Student: Our target is a DUF3088 family protein from Permianibacter, possibly just one domain of it, and the binder is a nanobody. I number both sequentially along the chains shown.
Target sequence: MERETLFLLSPNFADTKVGPIPFFCIHCAAVEGMLSYFPELQQLLEVKRIAFPRPRPEVIAVLGEAHQSCPVLAVAKPHPGAQHLLKQSTETGNYFVAGPEAIAAYLAIVYGIAAAHPKMP
Starting design: QVQLQESGGGLVQAGGSLRLSCAASEHTDSIHVMGWFRQAPGKEREFVAAIFLRVDITYYADSVKGRFTISRDNAKRTQYLQMSSLKPEDTAVYYCAAKGGVVGFTNPSYYDYWGQGTQVTVSS
How does this design sit on the target?

Tutor: Mostly through its second and third binding loops, CDR2 and CDR3. They meet two target helices, around E40 to L44 and Y106 to Y111, and nearby loops. From CDR3, V102 rests against the target's L44 and Y111 and pairs backbone to backbone with Y111, V103 touches F38 and E40, G104 offers a backbone H-bond to E40, and F105 lies on E40 and L44. From CDR2, F52 and I57 reach L44, R54 reaches H79, V110 and the backbone of I109, V55 touches Y111, D56 forms a salt bridge with K77, and Y59 covers Q43. H32, in CDR1, contacts Y111 and G112 and H-bonds to the backbone of I109. The structures and binding effects here are all computed estimates, and only experiments could confirm them.

Student: Take G101I first, in CDR3. Should this design be considered a downgrade from the template?

Tutor: Yes, a predicted downgrade, and a plain one. G101 only grazes the target's Y111 and G112, and I101 still does little more than brush G112. Next door, V102 shifts its backbone pairing from Y111 to G112, and D56 loses its salt bridge with K77. My inference is that a bulky side chain disturbs a tight spot without earning a contact of its own. The template stays as it was.

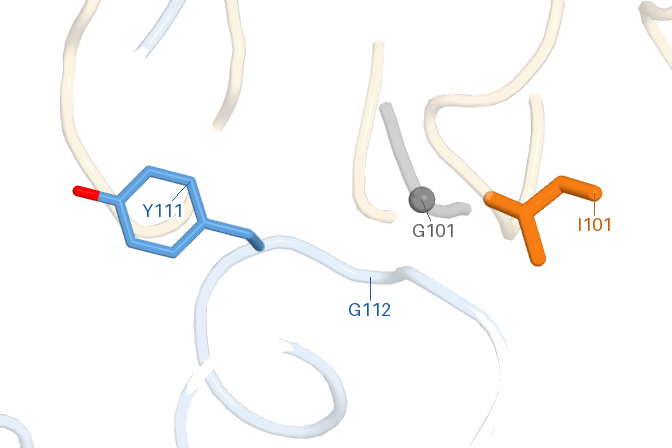
G101I near the target's Y111 and G112, with the old side chain in gray, the new one in orange and the target's residues in blue. Each close-up shows one of several predicted models, with close polar atoms joined by dashes; the text follows the consensus of the predictions, so the two can differ.

Student: Next is T58S/V102A/F105I, one swap in CDR2 and two in CDR3. How does it change affinity for the target?

Tutor: It probably lowers it, by a large margin. In the template T58 sits at the edge near the target's R3, V102 covers L44 and Y111, and F105 covers E40 and L44. The variant's modelled placement is too uncertain to read any new contacts. V102A and F105I both trim greasy bulk facing L44, which may be the trouble, but the three swaps came together and none can be blamed alone. The template is unchanged.

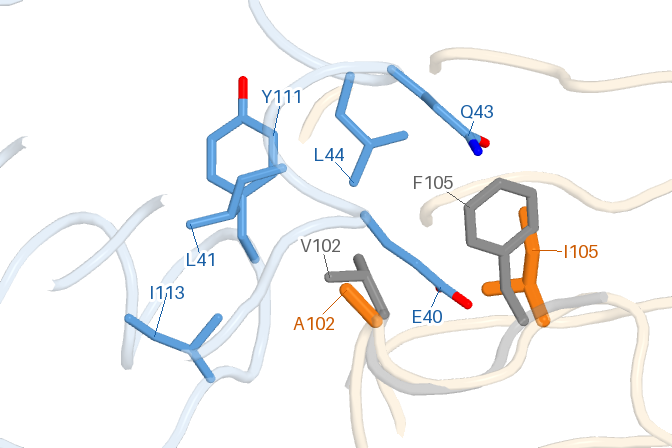
V102A and F105I beside the target's E40, L41, Q43, L44, Y111 and I113.

Student: What about F52Y, in CDR2? Is it likely to make the binder stickier toward the target?

Tutor: No, it is likely much less sticky. F52 rests on the target's L44. Y52 keeps the ring and adds a hydroxyl, and the model no longer finds a dependable placement. One possible reason is that the added polar group sits poorly beside greasy L44. F52 stays in the template.

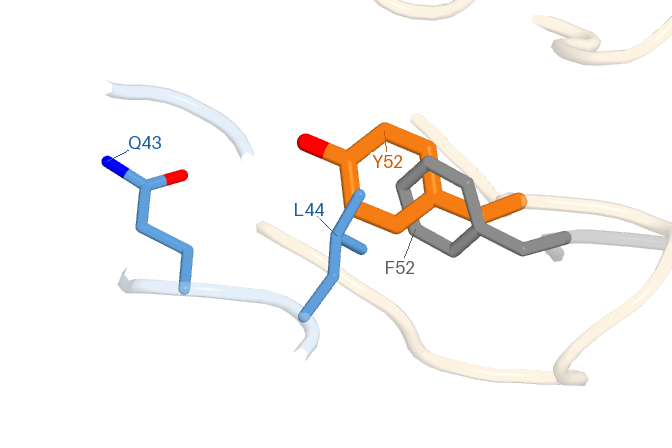
F52Y beside the target's Q43 and L44.

Student: Now F105M, in CDR3. True or false: compared with the template, it changes binding to the target very little.

Tutor: False; binding is predicted to deteriorate, and badly. F105 lays its ring on the target's E40 and L44, while M105 leaves no reliable pose to inspect. Methionine is greasy too, so greasiness alone doesn't seem to be enough here; the flat, rigid ring probably matters. F105 stays.

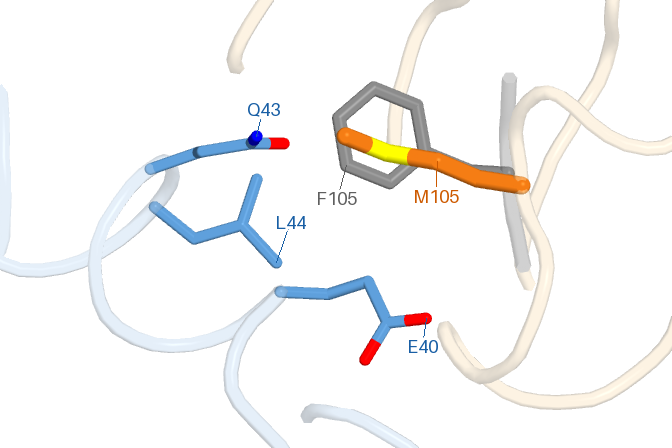
F105M beside the target's E40, Q43 and L44.

Student: G104R puts a long, charged side chain beside F105. Is that design a downgrade?

Tutor: No, the prediction is essentially a lateral move. G104 uses its backbone to H-bond with the target's E40, and R104 does the same. V103 loses its touch on E40, with no clear cost. Since the key contact comes from the backbone, the side chain may be largely free to vary. With no gain, the template keeps G104.

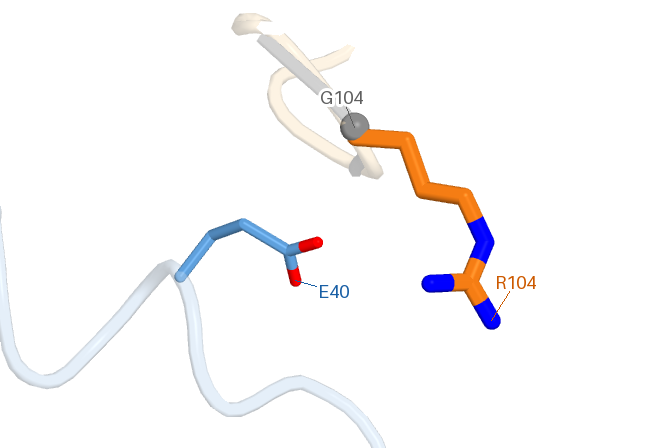
G104R beside the target's E40.

Student: In CDR2, I57E trades a greasy side chain for an acidic one. How does that change affinity?

Tutor: It probably lowers it, plainly though not drastically. I57 covers the target's L44; E57 turns to R3 instead. Opposite charges should attract there, yet the prediction still falls, so the new contact doesn't seem to repay the lost greasy one. I57 remains.

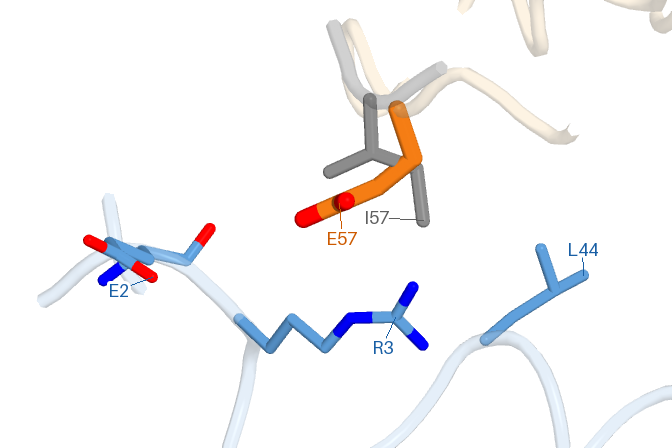
I57E beside the target's E2, R3 and L44.

Student: H32R/Y59G/V103M touches all three loops. Does it look stickier?

Tutor: No, it looks far less sticky in the predictions. The template has H32 on Y111 and G112 with an H-bond to the backbone of I109, Y59 on Q43, and V103 on F38 and E40, all on the target. None of these contacts can be traced with confidence in the variant. Y59G removes a whole side chain, a likely loss, but nothing here separates its effect from the other two. The template stands.

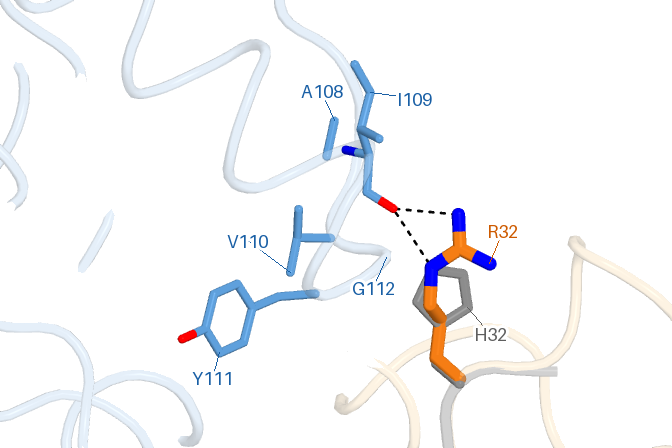
H32R beside the target's A108, I109, V110, Y111 and G112.

Student: V102I adds a single carbon to a CDR3 side chain. True or false: it changes binding very little.

Tutor: False; binding is predicted to improve. V102 touches the target's L44 and Y111. I102 keeps both, along with the backbone pairing to Y111, and also reaches E40, L41 and I113. The extra greasy surface probably fills the site better. The model does drop some contacts elsewhere: R54 with H79, D56's salt bridge with K77, and V103 with E40. The gain apparently outweighs them, so I102 joins the template.

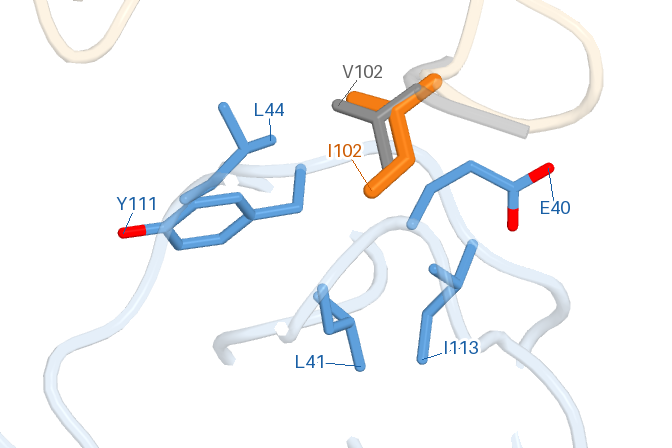
V102I beside the target's E40, L41, L44, Y111 and I113.

Student: Back to position 52, now with I102 in place. F52T swaps the ring for something small and polar. Is this design a downgrade?

Tutor: No, a predicted upgrade. F52 rests on the target's L44, whereas T52 touches Y111. Around it, R54 regains H79, and V55 trades Y111 for E4 and V110. T52 and the Y52 tried earlier both carry a hydroxyl, so that group alone can't be the problem. Perhaps the smaller side chain lets the loop settle more closely. T52 goes into the template.

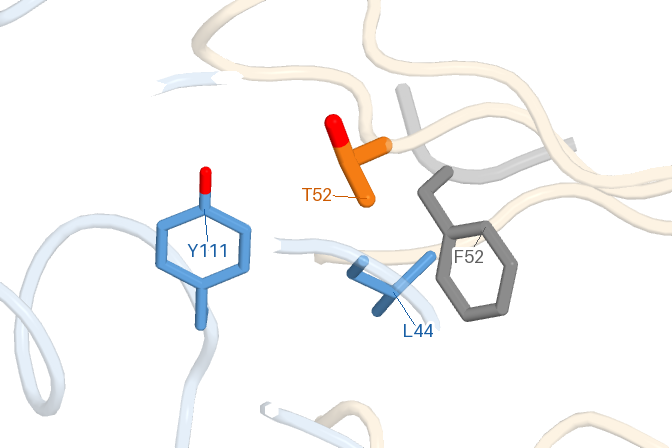
F52T beside the target's L44 and Y111.

Student: F105Q replaces the CDR3 ring with a polar side chain. How does affinity change?

Tutor: It probably drops sharply. In the current template F105 covers the target's E40, Q43 and L44, and with Q105 no trustworthy placement remains. Glutamine has neither the ring nor the greasy surface, which fits the poor result for M105, where only the ring was missing. F105 stays.

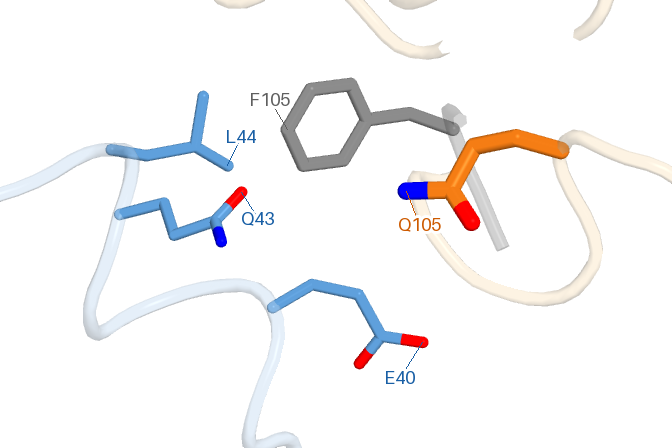
F105Q beside the target's E40, Q43 and L44.

Student: D56Y/I102P/V103L changes one CDR2 residue and two in CDR3. Likely stickier?

Tutor: No, likely far less sticky. The swaps put at risk D56's salt bridge with the target's K77, I102's broad greasy contact and backbone pairing with Y111, and V103's touch on F38. The variant's pose is too unsure to show what replaces them. Proline can't donate a backbone H-bond, so I102P is a natural suspect, but the trio can't be untangled. The template is unchanged.

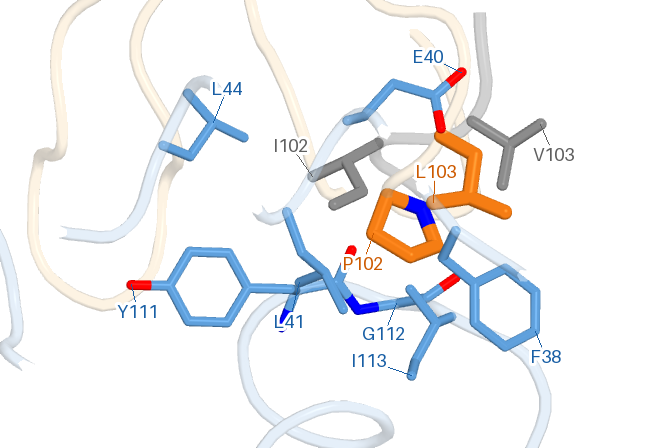
I102P and V103L, laid onto the earlier design's pose, near the target's F38, E40, L41, L44, Y111, G112 and I113.

Student: G101T returns to the glycine next to I102. True or false: binding changes very little.

Tutor: False; binding is predicted to deteriorate, by a plain margin. T101 actually gains an H-bond to the backbone of the target's G112, where G101 hardly made contact. Y59, meanwhile, loses its touch on L44. Isoleucine also did worse here, so any side chain at 101 may carry a cost that one new H-bond doesn't cover. G101 stays.

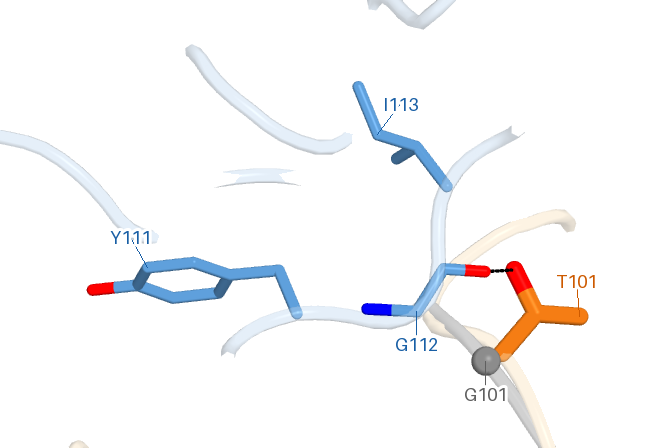
G101T beside the target's Y111, G112 and I113.

Student: T28N is in CDR1. Should that design count as a downgrade?

Tutor: No, it is predicted to be a lateral move. Neither T28 nor N28 holds a lasting contact with the target, so a flat result is unsurprising. The template keeps T28.

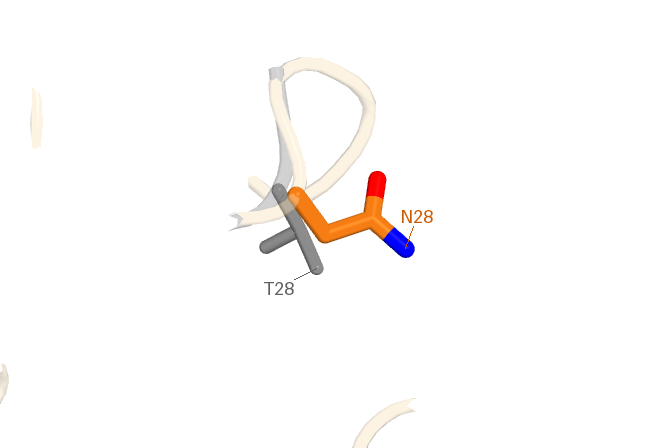
T28N, with no target residue close enough to be drawn.

Student: And S109N, toward the far end of CDR3? How does it affect affinity?

Tutor: It probably leaves it unchanged. Both S109 and N109 sit away from the target, so the slightly larger polar side chain has nothing there to help or harm. S109 stays.

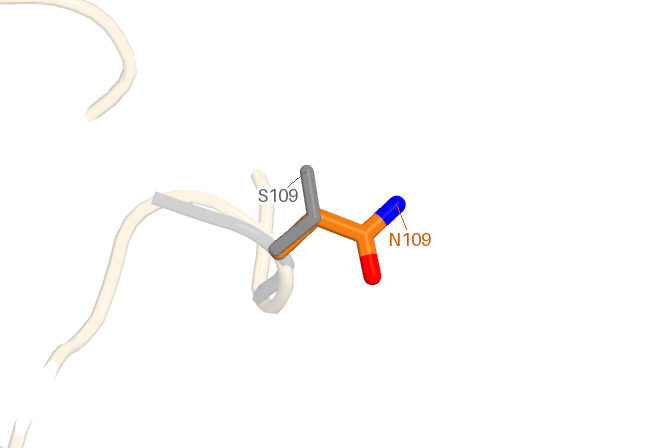
S109N, with no target residue close enough to be drawn.

Student: Y59K/I102F/G104R combines one CDR2 swap with two in CDR3. Is it likely stickier?

Tutor: No, it is likely much less sticky. Y59 H-bonds with the target's Q43 and covers L44, I102 fills the area around L44 and Y111, and G104 pairs through its backbone with E40. The variant gives no dependable view of any of them. G104R was neutral alone in the earlier template, so suspicion leans toward Y59K and I102F, perhaps because the bulkier ring of F102 fits badly. The two aren't separated, though. The template holds.

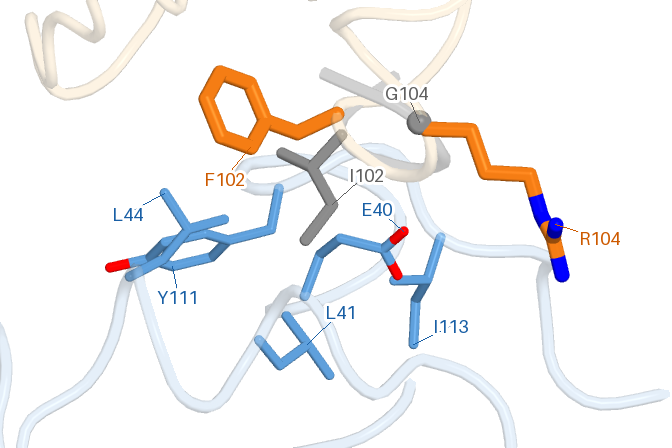
I102F and G104R beside the target's E40, L41, L44, Y111 and I113.

Student: T28N comes back in T28N/H32I/M34V, all in CDR1. True or false: little change in binding.

Tutor: False; binding is predicted to improve. The contacts don't explain why. H32 has an H-bond to the backbone of the target's I109 and touches V110, Y111 and G112, while I32 keeps only Y111. Positions 28 and 34 make no steady contact before or after. T28N was neutral alone, so the gain more likely involves H32I, M34V or the combination, and nothing isolates which. All three swaps enter the template.

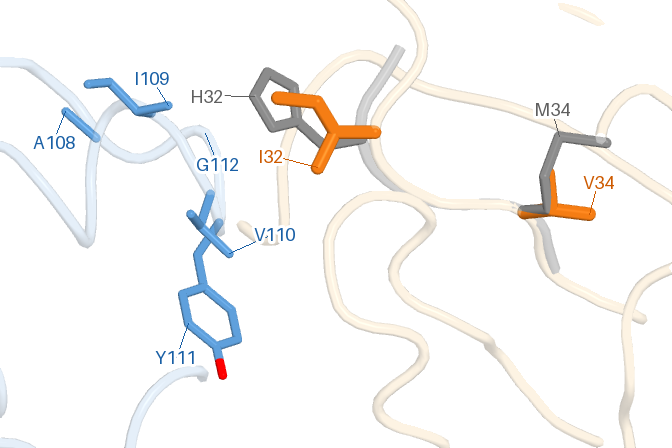
H32I and M34V near the target's A108, I109, V110, Y111 and G112.

Student: I32V/V55I/G100S touches each loop once. Is it a downgrade from this template?

Tutor: Yes, a plain one by prediction. V32 still meets the target's Y111, and S100 grazes G112 just as G100 does. I55 even adds K77 and Y111 to the E4 and V110 that V55 touches. But T52 loses Y111. Added contact at 55 clearly doesn't guarantee a better design, and the culprit among the three is unknown. The template stays.

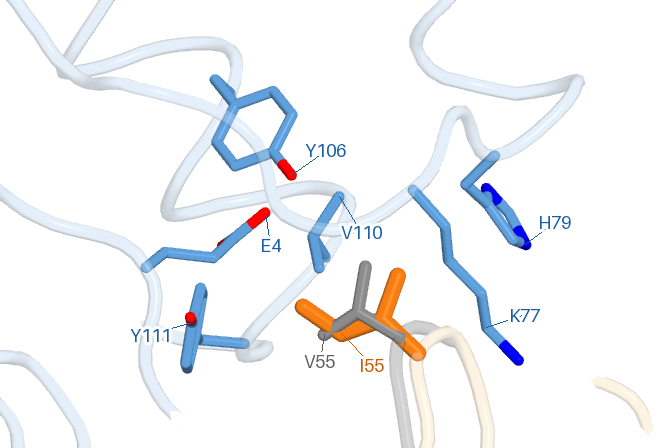
V55I beside the target's E4, K77, H79, Y106, V110 and Y111.

Student: I102H puts a polar ring at the CDR3 position that gained from isoleucine. What happens to affinity?

Tutor: It probably falls steeply. I102 spans the target's E40, L41, L44, Y111 and I113, and H102 leaves no pose worth reading. Histidine is much more polar than isoleucine, a likely mismatch with so greasy a surface. I102 stays.

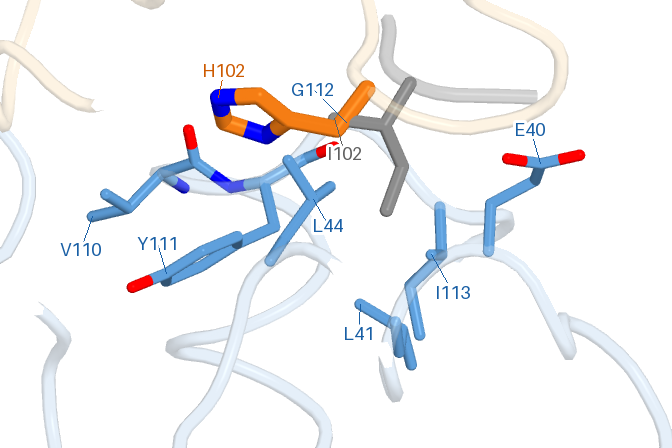
I102H beside the target's E40, L41, L44, V110, Y111, G112 and I113.

Student: Which design comes out best overall, then?

Tutor: The template as it now stands: the starting design plus T28N, H32I, M34V, F52T and V102I. It is predicted to be far better than the start, with a confidently modelled interface. D56's salt bridge with the target's K77 is present in it.
Final design: QVQLQESGGGLVQAGGSLRLSCAASEHNDSIIVVGWFRQAPGKEREFVAAITLRVDITYYADSVKGRFTISRDNAKRTQYLQMSSLKPEDTAVYYCAAKGGIVGFTNPSYYDYWGQGTQVTVSS

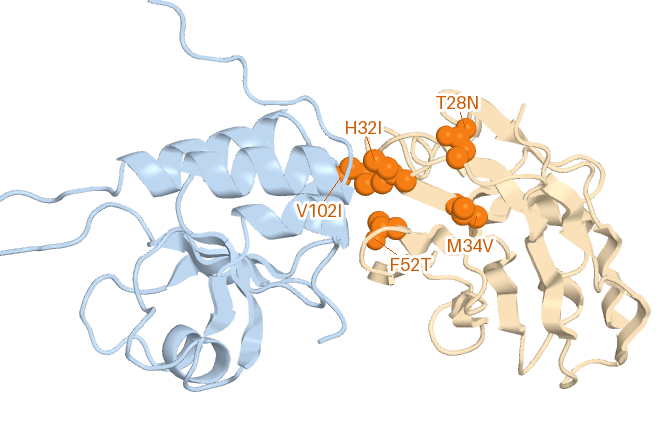
The whole final complex, with the target in pale blue, the binder in pale orange, and the side chains that differ from the start as orange spheres.

Student: What does this target want from a binder?

Tutor: The predictions favor a greasy core in CDR3, set against the target's L44 and Y111. Position 102 wants a branched, greasy side chain: isoleucine beats valine, and histidine alone is far worse. Alanine, proline and phenylalanine appear only in poor combinations, so their own effects stay open. Position 105 wants phenylalanine, since methionine and glutamine each fail badly alone. Keep 101 as glycine; isoleucine and threonine both cost binding. At 104 the backbone contact with E40 matters most, and arginine is tolerated, at least by itself.

In CDR2, position 52 favors small threonine over phenylalanine, with tyrosine far worse in the earlier template. Position 57 should stay greasy to cover L44, not acidic. R54 and D56 offer charged or polar partners for the stretch around I109 and for K77, and Y59 does the same for Q43. Keeping them is sensible, though no swap tests any of them alone. Isoleucine at 32 looks favorable alongside V34, but its own share is unknown. Positions 28 and 109 lie off the interface, and the single swaps there do little. Above all, avoid polar replacements at 102 and 105, and don't assume that one extra contact means a better binder.